Engineer: How does a nanobody grip a surface that mixes acidic side chains, aromatic rings and exposed backbone? The target is an Acidovorax antitoxin Xre/MbcA/ParS toxin-binding domain-containing protein.

Target: MNRHSESPENVPTPSHANADTKLDTAVTERTLLQRDLFLRAAEVFGSEGPMWMAKPHDLLNGKSPKEHATNEAGCSKVRQILNSIEYGGVV

Starting nanobody: QVQLVESGGGLVQPGGSLRLSCVASGFTISGGATNWFRQAPGKEREFVAGVGGARGRTYYADSVKGRFTVSRDDAKNTVYLQMNSLKPEDTGVYYCKRLDPYSGAELWGQGTQVTVSS

This is the structural model for those sequences.
């Protein structure tokens, strides 16, 4: 897929004179990871993707996918669940 | 309250066609995958074909590719399996299956019998 972070319409805030650069970088990285998951959820559920990402799941011990996906391991788990749902658990 | 109900099975000669239906109640069929499985007497259930995702991507077992077509009608909340060029080895009870997207629980229909015999 071409582009990505460079979706041209998604322009980051240009100035961070008062911002903590480490915090901005970490938020940006998590946002990019979760963006991929929200895109995958839309591929599976359409317009209901954001709701699926926000609601608690038994598969995640009561956390939502959004709450669970705070690092790469959590994102990988959520992606595995989305793939399983999309193919109906055919494994 | 949630339910899948298969229909459309029957007796057909080799080379014939049948169209199966899987009607969903209590949830929207397009929010995930619905898969067809079949079970011949004395054998385990095996995957046949499925349709999933908001765009309705389809996928098939090698043994039915080119002969069977799965489709989905969101307005009728129904998944279809069009079976062409049927062979005796296609005989079995056909089930549709879905996973609950929050719990992972399996939901199965009660099945519809397909018999391909001369």

Analyst: It has to repay the cost of stripping water from polar groups. Every structure and outcome here comes from a computer prediction, with no laboratory measurement. Numbering is sequential along each chain, and each variant is compared with the reference, the best design so far.

Engineer: What about mutating the nanobody's glycine 53 to glutamate, arginine 57 to asparagine and proline 101 to arginine?

Analyst: Gly53 grazes the target, Arg57 pairs with its Glu86, and Pro101 rests against its Phe45 and Ile85. Predicted binding weakens greatly. No reliable pose emerges, perhaps partly because CDR2 turns more negative beside target acids.

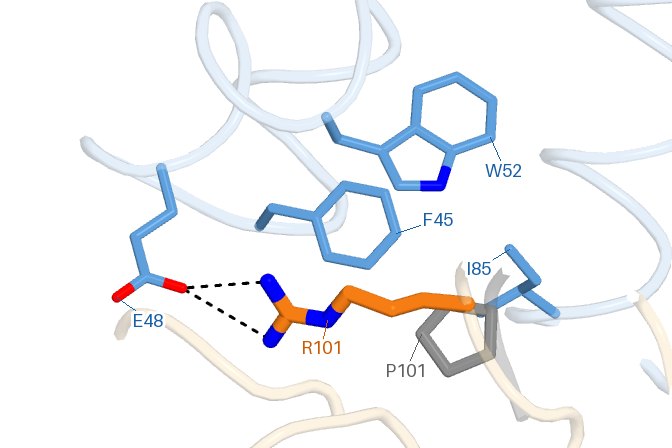
Proline 101 to arginine (old side chain gray, new orange), with target Phe45 and Trp52 in blue. Dashes in these pictures mark polar contacts in a single prediction; only those that persist from model to model count as bonds in the text.

Engineer: Alanine 33 to glycine, tyrosine 59 to histidine and serine 103 to threonine?

Analyst: Ala33 and Tyr59 contact target Glu86 and Tyr87, and Ser103 meets its Asp58. This variant is predicted to bind more tightly and becomes the reference. Gly33 keeps a backbone hydrogen bond to target Ile85, and CDR3 gains bonds to target His57. Smaller side chains at 33 and 59 may ease the fit.

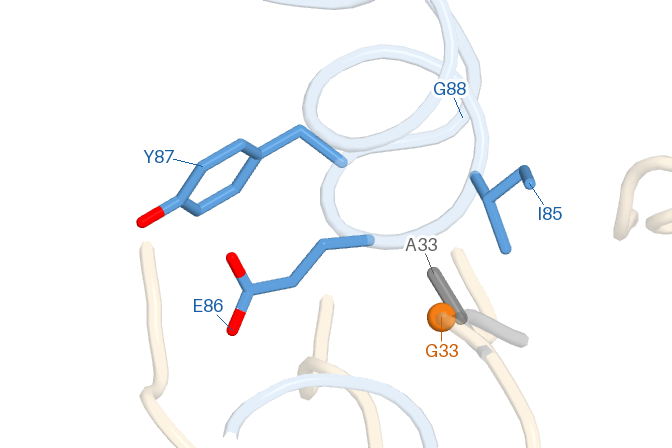
Alanine 33 to glycine, beside target Ile85, Glu86 and Tyr87.

Engineer: Glycine 32 to leucine, arginine 57 to valine and proline 101 to glutamine?

Analyst: Gly32 skims target Val44, Arg57 now pairs with its Glu43, and Pro101 covers its Phe45. The mutations are predicted to impair binding severely. Without a dependable pose, the cause stays unclear.

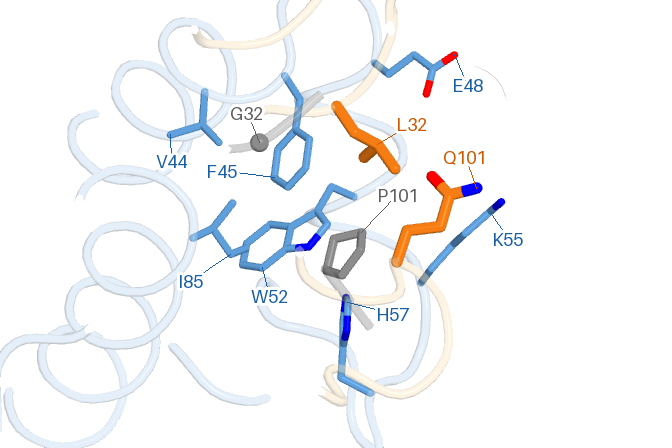
Proline 101 to glutamine and glycine 32 to leucine, near target Val44 and Phe45.

Engineer: Glycine 33 to methionine, proline 101 to methionine and tyrosine 102 to glutamate?

Analyst: Gly33 and Pro101 contact target Ile85, while Tyr102 lies against its Trp52 and Lys55. Much weaker binding is predicted. The placement is uncertain, though losing two rings plausibly costs hydrophobic packing.

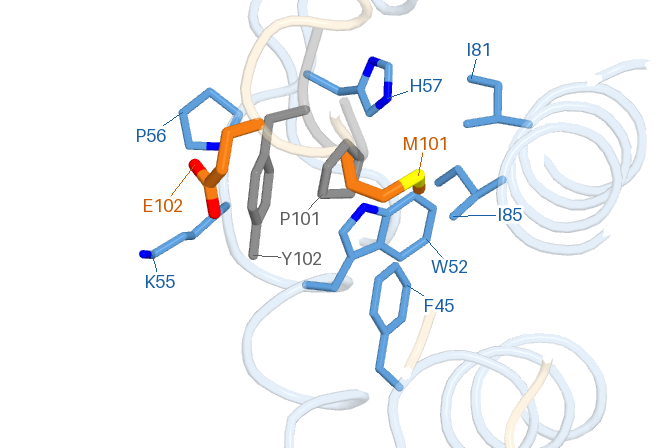
Proline 101 to methionine and tyrosine 102 to glutamate, overlaid on the reference pose near target Phe45 and Trp52.

Engineer: How about glycine 52 to aspartate and glycine 53 to asparagine?

Analyst: Both glycines brush target Glu86. The pair is predicted to weaken binding sharply. Asp52 presses against that glutamate, suggesting charge repulsion, and the nanobody's Lys97 loses its hydrogen bond to target Gly88.

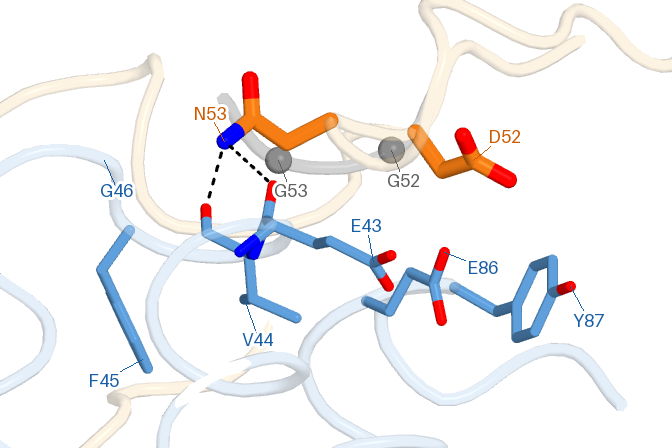
Glycine 52 to aspartate and glycine 53 to asparagine, near target Val44 and Glu86.

Engineer: Tyrosine 102 to leucine and threonine 103 to serine?

Analyst: Tyr102 leans on target Trp52 and Lys55, Thr103 on its Asp58. The variant is predicted to bind far more weakly. Ser103 keeps its contact, but Leu102 loses Trp52, so aromatic packing probably matters.

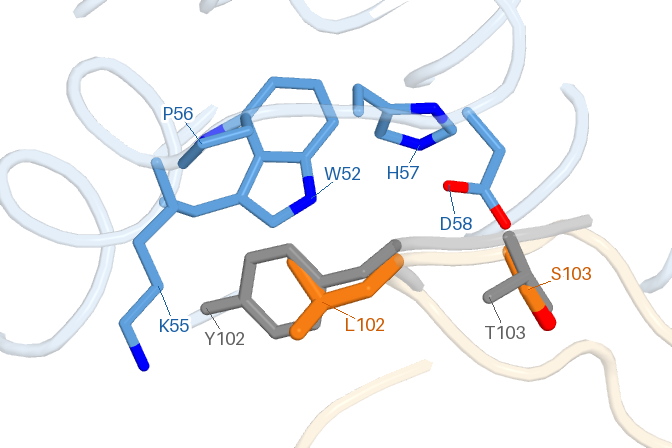
Tyrosine 102 to leucine and threonine 103 to serine, near target Trp52 and Asp58.

Engineer: Valine 51 to proline, alanine 54 to leucine and leucine 99 to phenylalanine?

Analyst: Val51 scarcely reaches the target, Ala54 bonds to its Glu43 and Val44 backbone, and Leu99 meets its Ser84. Predicted binding is greatly impaired. Phe99 finds new packing, but Leu54 loses both bonds, possibly because bulk or proline distorts CDR2.

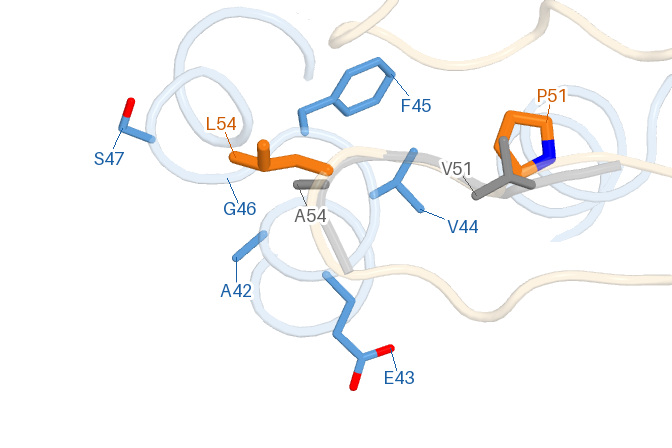
Alanine 54 to leucine and valine 51 to proline, with target Glu43 and Val44.

Engineer: And glycine 32 to methionine with proline 101 to tyrosine?

Analyst: Gly32 lightly touches target Ile85, and Pro101 fits against that residue and Phe45. These mutations are predicted to weaken binding greatly. No trustworthy pose results, so crowding is only a guess.

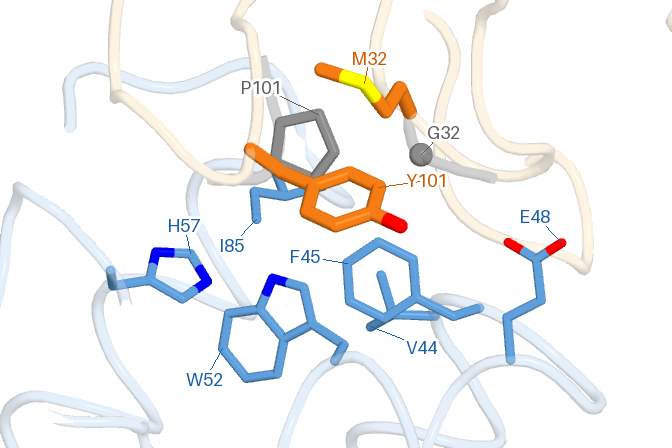
Proline 101 to tyrosine and glycine 32 to methionine, near target Phe45 and Ile85.

Engineer: Glycine 31 to aspartate, arginine 55 to proline and arginine 57 to isoleucine?

Analyst: Gly31 grazes target Phe45, and both arginines form salt bridges with its Glu43. The prediction is far weaker binding. The pose is unresolved, but the charge match probably suffers, and proline cannot donate a backbone hydrogen bond.

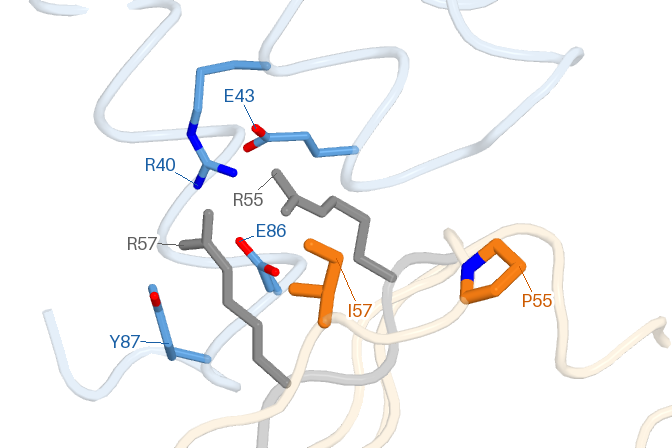
Arginine 57 to isoleucine and arginine 55 to proline, near target Glu43 and Glu86.

Engineer: Valine 51 to isoleucine, tyrosine 102 to leucine and threonine 103 to proline?

Analyst: Val51 skims target Glu86, Tyr102 covers its Trp52, and Thr103 meets its Asp58. Binding is predicted to weaken drastically. There is no reliable pose, though losing the tyrosine ring may again contribute.

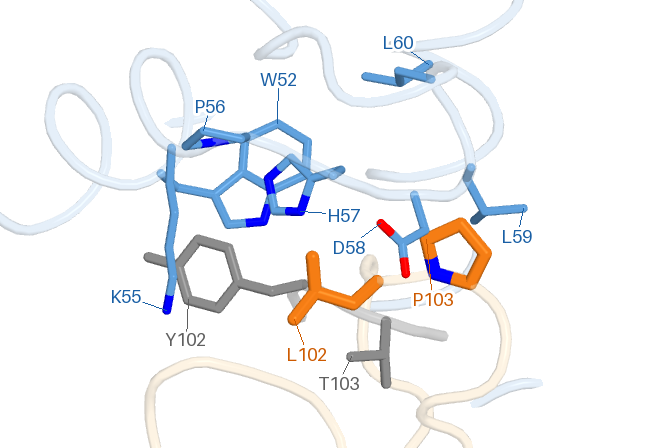
Tyrosine 102 to leucine and threonine 103 to proline, near target Trp52 and Asp58.

Engineer: What of glycine 31 to lysine and glycine 33 to alanine?

Analyst: Gly31 brushes target Phe45, and Gly33 bonds to its Ile85. This variant is predicted to bind much more weakly. Lys31 reaches target Glu48, while Ala33 meets its Glu86 and loses the Ile85 bond, a possible cause.

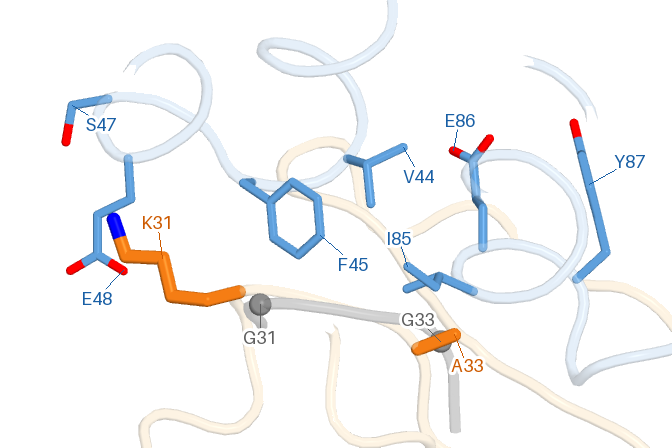
Glycine 33 to alanine and glycine 31 to lysine, near target Glu48 and Glu86.

Engineer: Glycine 31 to isoleucine and arginine 55 to serine?

Analyst: Gly31 makes only glancing contact, and Arg55 pairs with target Glu43. The mutations are predicted to improve binding, and both enter the reference. Ile31 settles against target Phe45 and Glu48, Ser55 keeps the backbone bond to Glu43, and Arg57 regains target Glu86. These gains may outweigh the lost salt bridge.

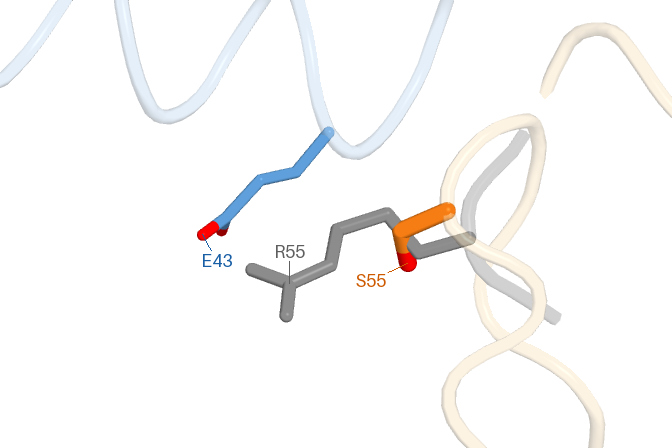
Arginine 55 to serine, beside target Glu43.

Engineer: Serine 55 to lysine, arginine 57 to tyrosine and threonine 103 to arginine?

Analyst: Ser55 contacts target Glu43, Arg57 bridges its Glu43 and Glu86, and Thr103 now grazes its Asp58. Predicted binding weakens steeply. Tyr57 hardly reaches either glutamate, suggesting that positive charge elsewhere cannot replace those bridges.

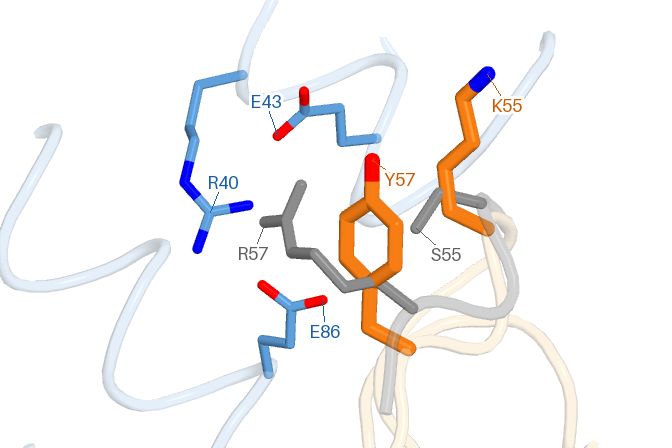
Arginine 57 to tyrosine and serine 55 to lysine, near target Glu43 and Glu86.

Engineer: Alanine 54 to aspartate, arginine 57 to isoleucine and proline 101 to arginine?

Analyst: Ala54 and Pro101 touch target Phe45, while Arg57 holds both glutamates. The combination is predicted to impair binding heavily. Arg101 gains a salt bridge to target Glu48, but Ile57 has no stable contact, which may cost more.

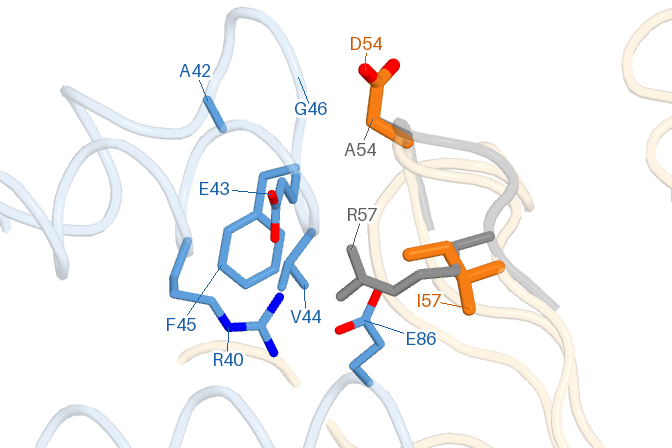
Alanine 54 to aspartate and arginine 57 to isoleucine, near target Glu43 and Glu86.

Engineer: Glycine 33 to alanine and histidine 59 to tyrosine?

Analyst: Gly33 bonds to target Ile85, and His59 rests on its Tyr87. Restoring these starting residues is predicted to weaken binding greatly. Both contacts survive, but the nanobody's Asn35 switches partners and its Leu99 loses Ile85. The extra bulk may shift the fit, though neither mutation is isolated.

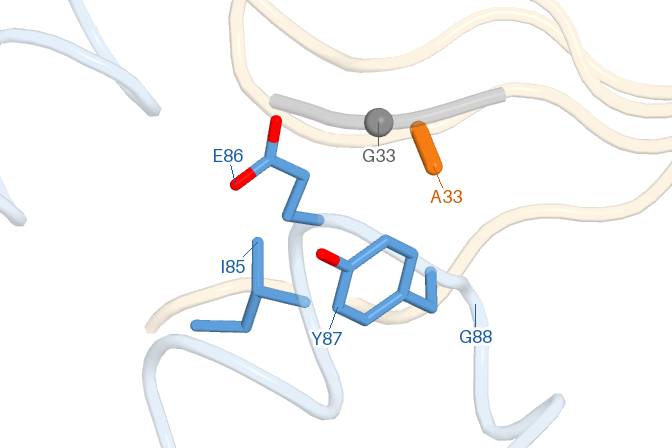
Glycine 33 to alanine, beside target Ile85, Glu86 and Tyr87.

Engineer: Alanine 54 to tryptophan and glycine 104 to tryptophan?

Analyst: Ala54 bonds to target Glu43 and Val44, and Gly104 skims its Leu59. The variant is predicted to bind more weakly. Trp54 keeps those bonds and Trp104 adds packing, but Tyr102 loses its backbone bond to target Asp58, perhaps because CDR3 is displaced.

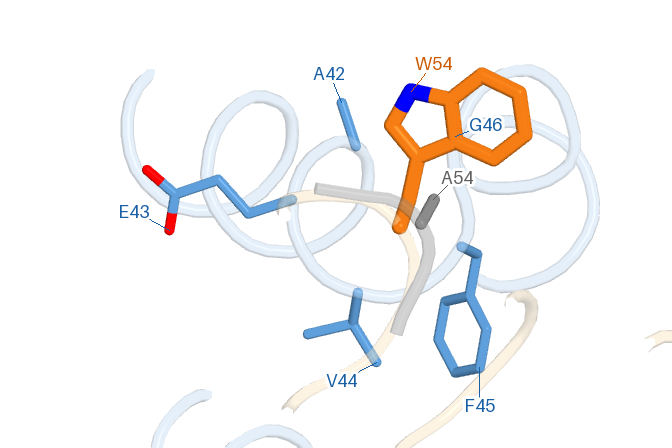
Alanine 54 to tryptophan, near target Glu43, Val44 and Phe45.

Engineer: Which design comes out best?

Analyst: The one carrying Ile31, Gly33, Ser55, His59 and Thr103, predicted to bind far more tightly than the start: QVQLVESGGGLVQPGGSLRLSCVASGFTISIGGTNWFRQAPGKEREFVAGVGGASGRTHYADSVKGRFTVSRDDAKNTVYLQMNSLKPEDTGVYYCKRLDPYTGAELWGQGTQVTVSS

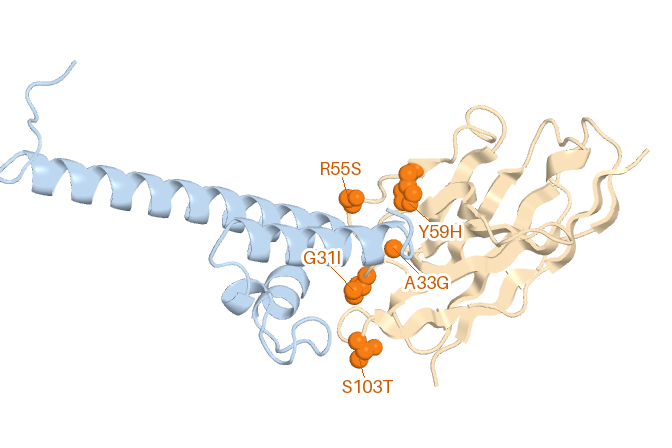
The final complex, with the target pale blue, the nanobody pale orange and changed side chains as orange spheres.

Engineer: So what does this target want?

Analyst: The mutations come in groups, so individual preferences are inferred. The predictions favor hydrophobic Ile31 and Pro101 against target Phe45, aromatic Tyr102 against its Trp52, His59 against its Tyr87, and positive Arg57 bridging its Glu43 and Glu86. They favor small residues at nanobody positions 32, 33 and 54, where backbone bonds to backbone. They disfavor acidic side chains in CDR2, and bulk that gains packing at the expense of those hydrogen bonds.